# Nanobody recognition of a nuclear transport factor 2 family protein

A surface built largely from loops poses a mixed chemical problem. Its nonpolar side chains can be shielded from water, but the polar groups buried along with them need new hydrogen-bond partners. The site examined here, on a nuclear transport factor 2 family protein from Pseudomonadota, was of this kind, with aromatic and aliphatic residues lying among amides, carboxylates and exposed backbone.

Target sequence: MILEEERNLTVSRLYEELYNSDIERFVAECYTTGCVVNGGFIRGHEQFIQVERDVLAAAPKRKMRVDRRHVTGKVVVVEAVLLDPEQGDDWNLPFCAVLTCRDGKIAADWTYADFSKWPGLTGL

Starting nanobody (VHH) sequence: DVQLQASGGGSVQAGGSLRLSCVASQNISSFYAVGWYRQVPGSQRERVALIIFDNTEYAGSVEGRFTISRDNAKNSIYLQMNNLKPEDSAVYYCRARRAGGYWGQGTQVTVSS

The two are predicted to dock like this:
Amino acid sequence: MILEEERNLTVSRLYEELYNSDIERFVAECYTTGCVVNGGFIRGHEQFIQVERDVLAAAPKRKMRVDRRHVTGKVVVVEAVLLDPEQGDDWNLPFCAVLTCRDGKIAADWTYADFSKWPGLTGL
Amino acid sequence: DVQLQASGGGSVQAGGSLRLSCVASQNISSFYAVGWYRQVPGSQRERVALIIFDNTEYAGSVEGRFTISRDNAKNSIYLQMNNLKPEDSAVYYCRARRAGGYWGQGTQVTVSS
Repeated sequence: MILEEERNLTVSRLYEELYNSDIERFVAECYTTGCVVNGGFIRGHEQFIQVERDVLAAAPKRKMRVDRRHVTGKVVVVEAVLLDPEQGDDWNLPFCAVLTCRDGKIAADWTYADFSKWPGLTGL
Repeated sequence: DVQLQASGGGSVQAGGSLRLSCVASQNISSFYAVGWYRQVPGSQRERVALIIFDNTEYAGSVEGRFTISRDNAKNSIYLQMNNLKPEDSAVYYCRARRAGGYWGQGTQVTVSS
């Protein structure tokens, strides 16, 4: 494994850890200041943090579990599940995120999921 | 902050068509989700159609008959409603989201048998 790939795997582990503990640190420490999420619908730290606050408000106990990581150069693909320990396994929402890294941080995040079921993004 | 103005409602015979429009007071290209909801008296507002990121979803009762679209250049969201049924009668609301959400004022759709 080359040094770049090892660094990118490291941020992908911090990604899971911080998503589950501190969403402000998740964005600030894992993502570049000019990060682009899903093609630019979400840009930069301020927008991204606010979107994740909306998710957390709708599902305060949600956690991410990363099941598999695939690294090639600057790209890490994570196969993961959003879960809520209080809701049981039927609530689980699988997703796949393609994380393009630069200098040990995520510069672009393209996440594939059934967003119609995602907490906080589609509610009244 | 952002105002949404819905229009295009009215009365139509069953089997007819209507097109709803929703014009935003600001640029909507940054809105990751836009949708149409409807409410009949005494019921909760229900989601009818949604565009979220690049995905489109419909309530099962309208799938195949309704089409949501957005035109970012015109700051507009549309709902094309075909083959209308009396049970589609409701007040229809548009919604747009980025950080937080915005609702339009309702537009009444009445479908007579």

All structures and binding outcomes described here came from a structure prediction model, and none was measured experimentally. Each trial was made from, and compared with, the best design so far, called the parent. Substitutions always refer to the nanobody, and numbering is sequential along each chain rather than by an antibody scheme.

## 1. S30→T

With S30→T, predicted affinity was essentially unchanged. This CDR1 serine only grazed target F41, and threonine made similarly marginal contact with target F41 and Q47. Elsewhere, nanobody R47 gained a hydrogen bond to the backbone of target T122, while nanobody L50 lost contact with target S116. The added methyl group probably buried too little surface to matter, and the parent was retained.

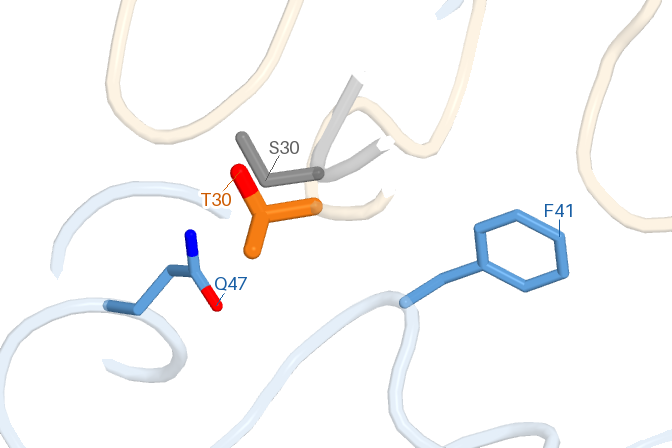
S30→T beside target F41 and Q47, with the old side chain in gray, the new one in orange and target residues in blue. The close-ups each come from a single predicted structure, whose polar contacts are dashed; the discussion ignores those that don't recur across predictions.

## 2. G100→L

G100→L was strongly disfavored by the calculation and was discarded. In the parent, the backbone of this CDR3 glycine hydrogen-bonded to D54 on a target helix. The variant could not be placed reliably on the target. Leucine may have obstructed the close approach of the backbone, or excluded a loop conformation accessible to glycine.

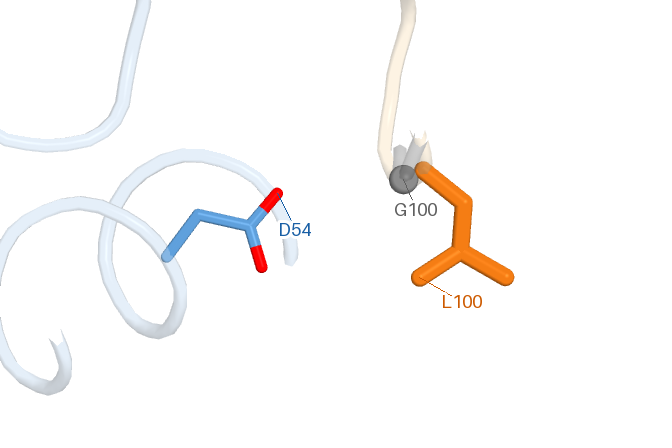
G100→L near target D54, with the variant superimposed on the parent's pose.

## 3. D54→Y

Predicted affinity was higher with D54→Y. The nanobody's own D54, in CDR2, had scarcely reached target F41 and W110, whereas tyrosine rested against W110. An aromatic ring can cover an indole without the cost of desolvating a carboxylate, which plausibly explained the gain. This variant became the parent.

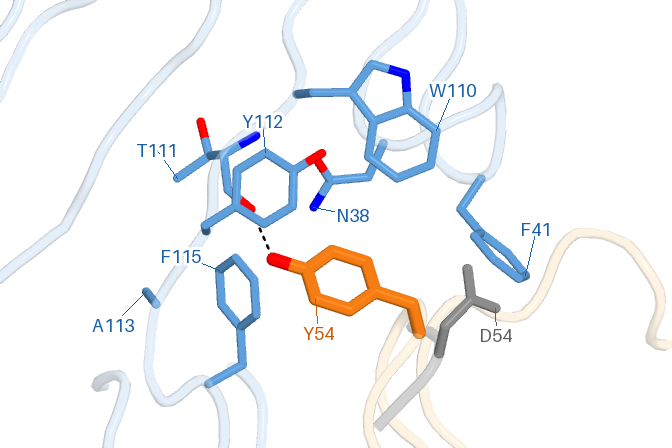
Nanobody D54→Y among target residues including N38, F41, W110 and F115.

## 4. S29→T/F31→W/F53→K/R95→N

The combination S29→T/F31→W/F53→K/R95→N was predicted to destabilize the complex severely. Nanobody S29 and F31 had been peripheral to target F41, but F53 in CDR2 had nestled among target N38, F41, I42 and F115. In CDR3, R95 had hydrogen-bonded to the backbone of target G123 and lain against L124.

No dependable binding mode emerged, and the parent was kept. A charged lysine in a largely nonpolar cluster was a likely liability, although the substitutions were not separated.

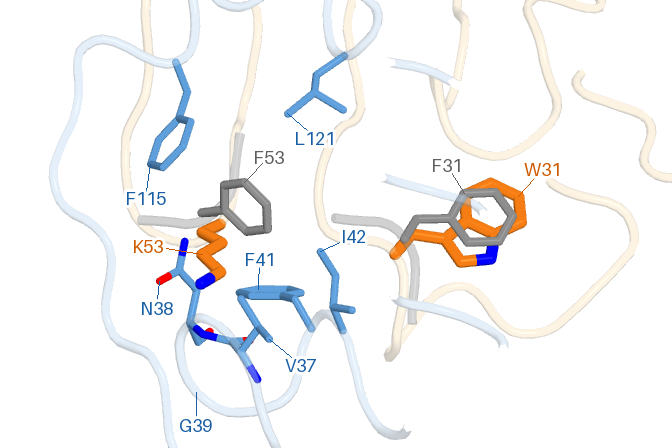
F53→K and F31→W overlaid on the parent's pose, near target N38, F41, I42 and F115.

## 5. I52→T

I52→T was expected to reduce affinity greatly and was not adopted. The CDR2 isoleucine had contacted target F115 and L121, while the variant's position on the target was uncertain. Threonine preserves β-branching but is smaller and carries a hydroxyl, which these hydrocarbon side chains presumably could not compensate for the loss of water.

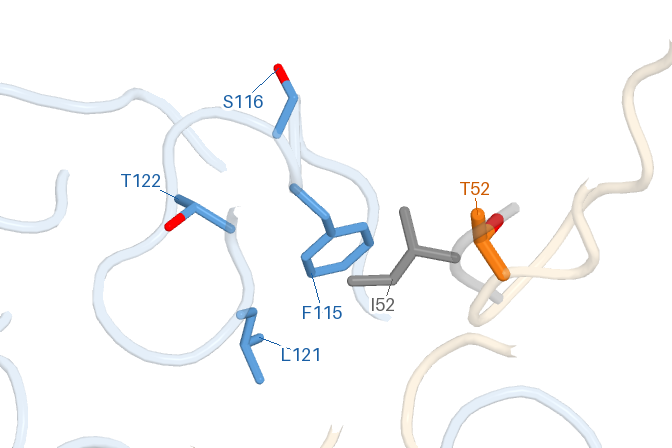
I52→T with target F115, S116, L121 and T122.

## 6. L50→I

The calculation was indifferent to L50→I, so leucine stayed. Both isomers lay against target T122 from this CDR2 position, and in the variant nanobody I52 also reached T122. The contact apparently accepted either branching pattern in an aliphatic side chain of this size.

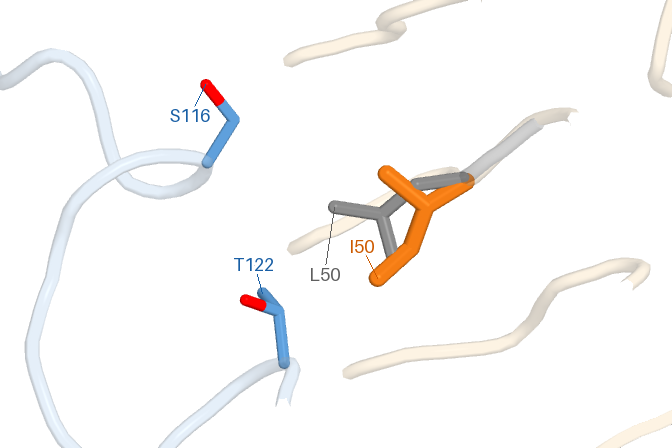
L50→I beside target S116 and T122.

## 7. S30→D/I52→V/Y54→D/R97→K

Predicted affinity was lower for S30→D/I52→V/Y54→D/R97→K, and the parent stood. Nanobody residue 30 remained at the fringe of target F41. Valine at 52 kept contact with target F115 but lost L121, and aspartate at 54 gave up the packing against target W110. In CDR3, R97 had formed a salt bridge with target D54, whereas lysine instead hydrogen-bonded to the backbone of target G120 and leaned on L121. Reduced nonpolar burial and the missing ion pair could each have contributed.

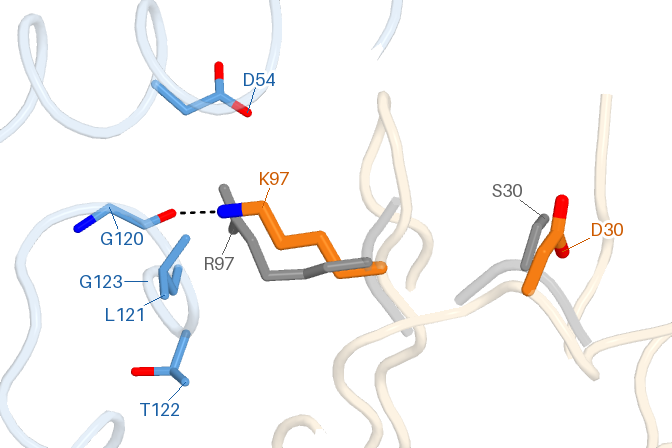
R97→K and S30→D, shown with target D54 and G120 through G123.

## 8. I52→R

The calculation heavily disfavored I52→R, which was set aside. Arginine kept the contacts with target F115 and L121, extended to S116 and T122, and hydrogen-bonded to the backbone of L121 and T122. Nanobody S30 also gained a backbone hydrogen bond to target Q47, and nanobody A33 and L50 reached target L124. However, nanobody R47 lost its hydrogen bond to target T122, and nanobody L50 and E57 no longer packed against target T122 and S116, respectively.

The contacts alone did not explain so large a penalty. Burying a charge beside nonpolar residues may have cost more than the new interactions returned.

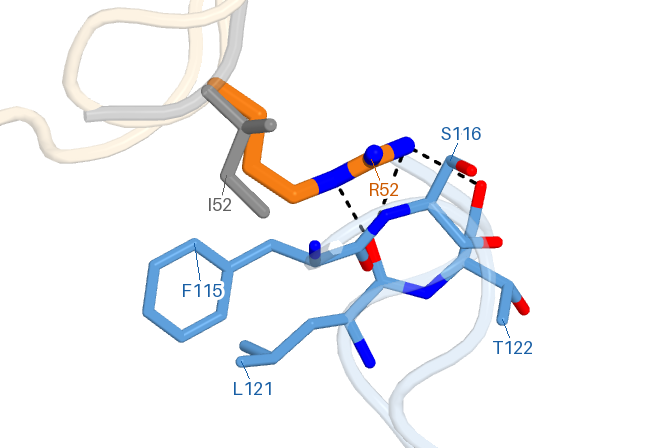
I52→R among target F115, S116, L121 and T122.

## 9. A99→G

A99→G was predicted to stabilize the complex. The CDR3 alanine had pressed against target Q50, whereas glycine only skimmed Q50, V51 and D54 on that helix. New contacts appeared elsewhere: the backbones of nanobody S30 and R98 hydrogen-bonded to target Q47, and nanobody Y32 met target I42. Removing the methyl group may have let the loops settle more favorably. The variant became the parent, now carrying Y54 and G99.

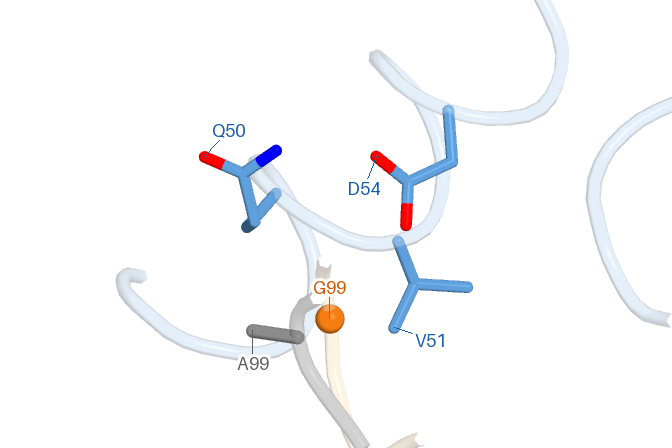
A99→G alongside target Q50, V51 and D54.

## 10. A33→W

With A33→W, predicted affinity was much lower, and the parent was kept. The CDR1 alanine had hardly contacted target L121. Tryptophan hydrogen-bonded to that residue's backbone, and nanobody N55 gained a bond to the backbone of target F115. Against this, nanobody Y32 lost target I42, framework Y37 lost its bond to the backbone of target T122, and framework R45 lost target L124. In this parent, the bulky indole may have been accommodated only by displacing its neighbors.

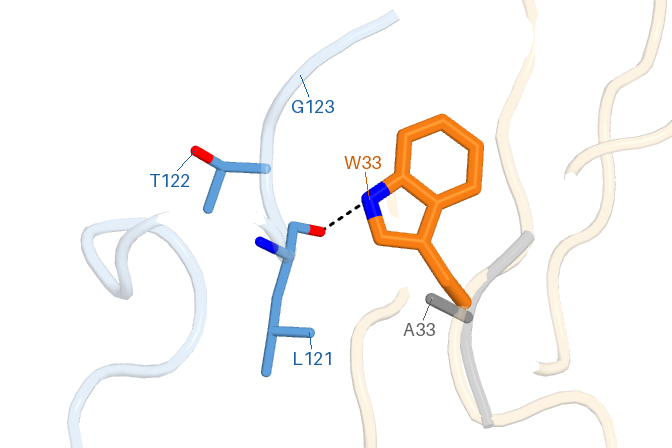
A33→W next to target L121, T122 and G123.

## 11. S30→T

In the current parent, S30→T again left predicted affinity about the same and was not retained. Serine and threonine both hydrogen-bonded to target Q47 through their backbone, an interaction that would depend little on an extra side-chain methyl group.

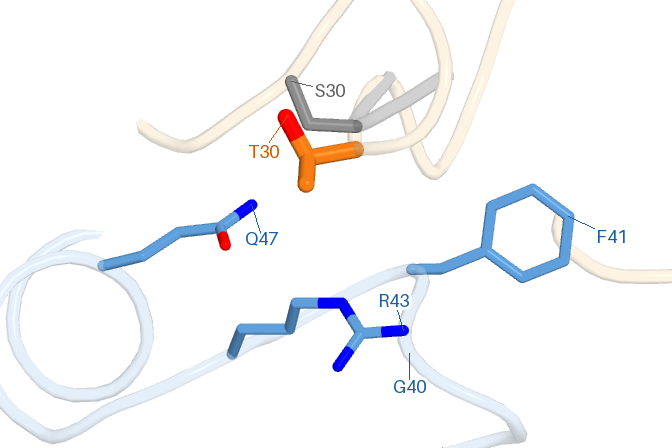
S30→T with target G40, F41, R43 and Q47.

## 12. Y54→D

The substitution Y54→D was expected to reduce affinity. Tyrosine had lain against both target F41 and W110 in this parent, and aspartate merely brushed them. The result mirrored trial 3 and supported the inference that this aromatic patch preferred a ring to a small anion. Tyrosine was retained.

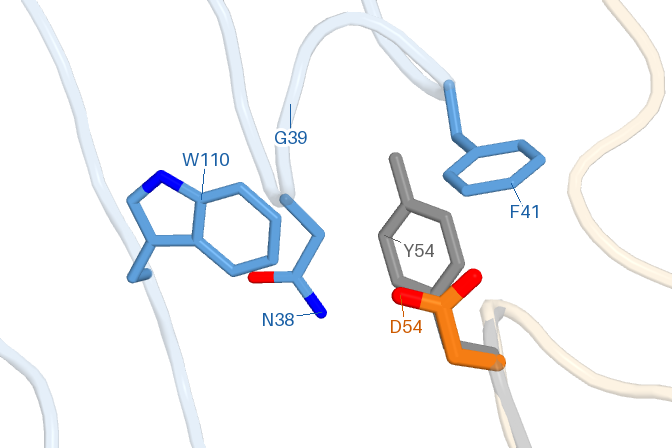
Y54→D near target N38, G39, F41 and W110.

## 13. S30→F/F53→I/Y54→I/N55→L

S30→F/F53→I/Y54→I/N55→L was sharply disfavored by the calculation and was dropped. In the parent, the S30 backbone had bonded to target Q47, and N55 had lain at the edge of target A113. Nanobody F53 had engaged target N38, F41, I42 and F115, while nanobody Y54 had covered target F41 and W110. The variant gave no reliable complex. Hydrophobicity alone seemed insufficient, perhaps because branched side chains could not reproduce the fit of flat rings, but no single substitution could be blamed.

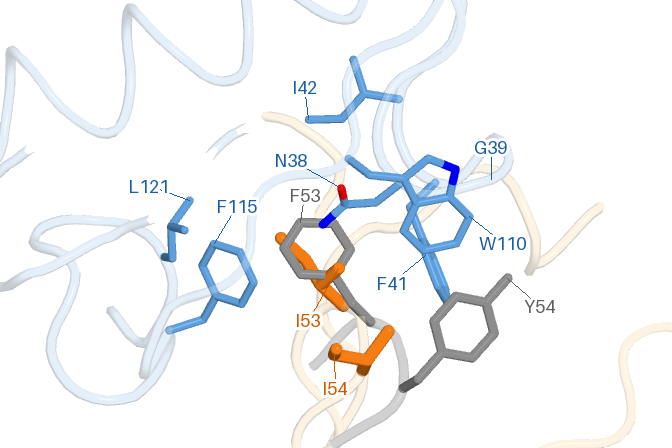
F53→I and Y54→I among target residues including N38, F41, I42, W110 and F115.

## 14. Y32→F/Y54→L/R95→F/R97→L

Predicted affinity was far lower with Y32→F/Y54→L/R95→F/R97→L, leaving the parent in place. Nanobody Y32 in CDR1 had contacted target F41, I42, V51 and L121, and nanobody Y54 had occupied the aromatic patch. Between them, the CDR3 arginines had hydrogen-bonded to the target backbone at G120, L121 and G123, and R97 had also paired with target D54.

The variant's binding geometry was unresolved. Phenylalanine and leucine side chains cannot supply those polar bonds, which offered one explanation, though the loss of either tyrosine may also have mattered.

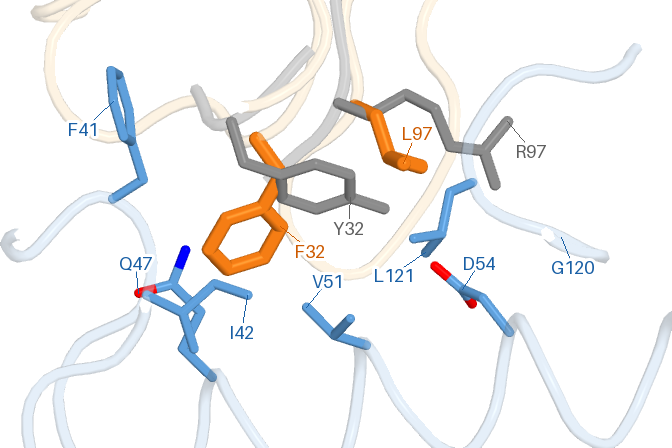
Y32→F and R97→L superimposed on the parent's pose, with target residues including F41, V51, D54, G120 and L121.

## 15. S30→T/A33→W/I52→V/E57→D

Together, S30→T/A33→W/I52→V/E57→D were expected to enhance affinity, and the variant became the parent. Nanobody T30 kept the backbone bond to target Q47 and added contact with R43. Nanobody W33 bonded to the backbone of target L121 and now also packed against L121 and G123, while nanobody V52 met target F115, S116 and L121. Shortening E57 to aspartate exchanged a hydrogen bond to target S116 for simple packing and removed a close approach to the like-charged target D114.

The framework contacts also shifted. Y37 moved its hydrogen bond from the backbone of target T122 to that of G123. Nanobody R47 settled against target G123 and L124, as nanobody Y37 and R45 released L124.

Tryptophan at 33 had been strongly disfavored alone, so its effect appeared to depend on context. The smaller valine may have made room for it, and relief of charge repulsion may have helped, but neither contribution was isolated.

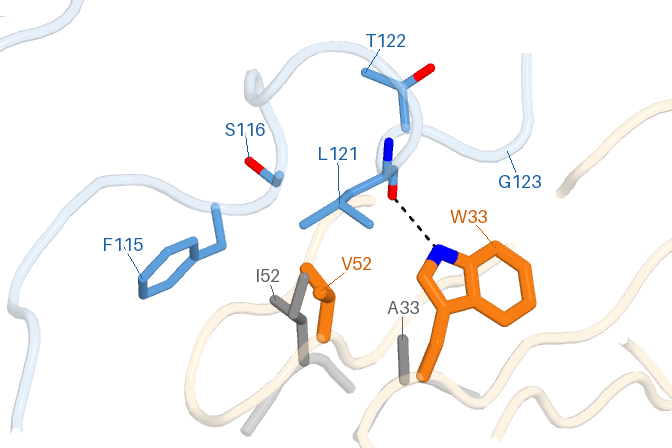
I52→V and A33→W with target F115, S116 and L121 through G123.

## 16. Y54→K

Y54→K was predicted to destabilize the complex greatly and was rejected. Tyrosine had rested on target W110, and the lysine variant adopted no well-defined position on the target. Since aspartate had also been disfavored here, the site probably favored a neutral aromatic surface over a charge of either sign.

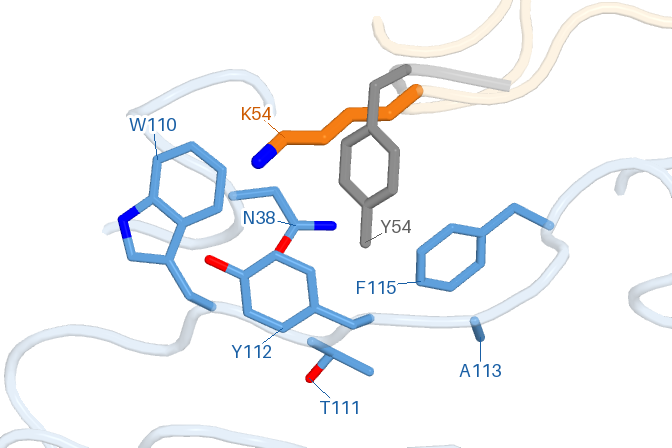
Y54→K overlaid on the parent's pose, near target N38, W110, A113 and F115.

## The resulting design

The best design came from trial 15. It differed from the start by S30→T/A33→W/I52→V/D54→Y/E57→D/A99→G. Its predicted affinity was far higher than that of the starting nanobody, and its interface was modelled with confidence.

Final sequence: DVQLQASGGGSVQAGGSLRLSCVASQNISTFYWVGWYRQVPGSQRERVALIVFYNTDYAGSVEGRFTISRDNAKNSIYLQMNNLKPEDSAVYYCRARRGGGYWGQGTQVTVSS

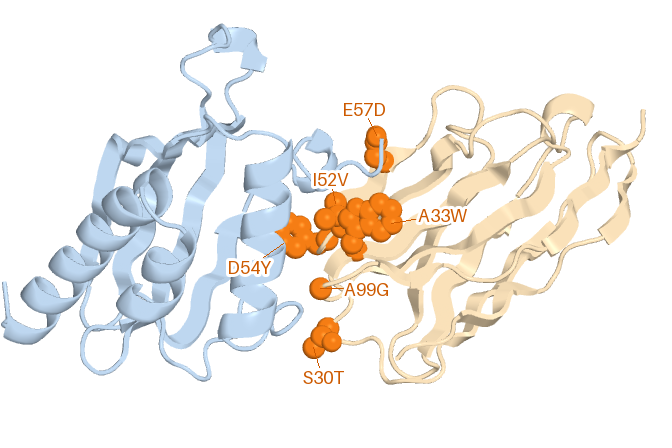
The whole final complex, with the target in pale blue, the nanobody in pale orange and side chains that differ from the start as orange spheres.

## What the site asked of a binder

The predictions favored aromatic side chains over the target's nonpolar surface: nanobody Y32 against target F41, V51 and L121, nanobody F53 among target N38, F41, I42 and F115, and nanobody Y54 on target W110. Of these, only position 54 was tested alone. Beside them, position 52 was best served by a nonpolar, branched side chain facing target F115 and L121.

Polar interactions surrounded this core. Nanobody W33, Y37, R47 and R97 hydrogen-bonded to the target backbone from G120 to G123, and nanobody N55 to that of target F115. At the target helix, nanobody R97 paired with target D54, while the backbones of nanobody T30 and R98 engaged target Q47. Glycine was favored over alanine at nanobody position 99 and over leucine at 100.

The calculations argued against polar or charged residues at nanobody position 52, charge at 54, and combinations that removed F53 or the arginines at 95 and 97. Conservative substitutions at 30 and 50 made little difference alone. Tryptophan at 33 was disfavored by itself and appeared in a favored design only together with T30, V52 and D57.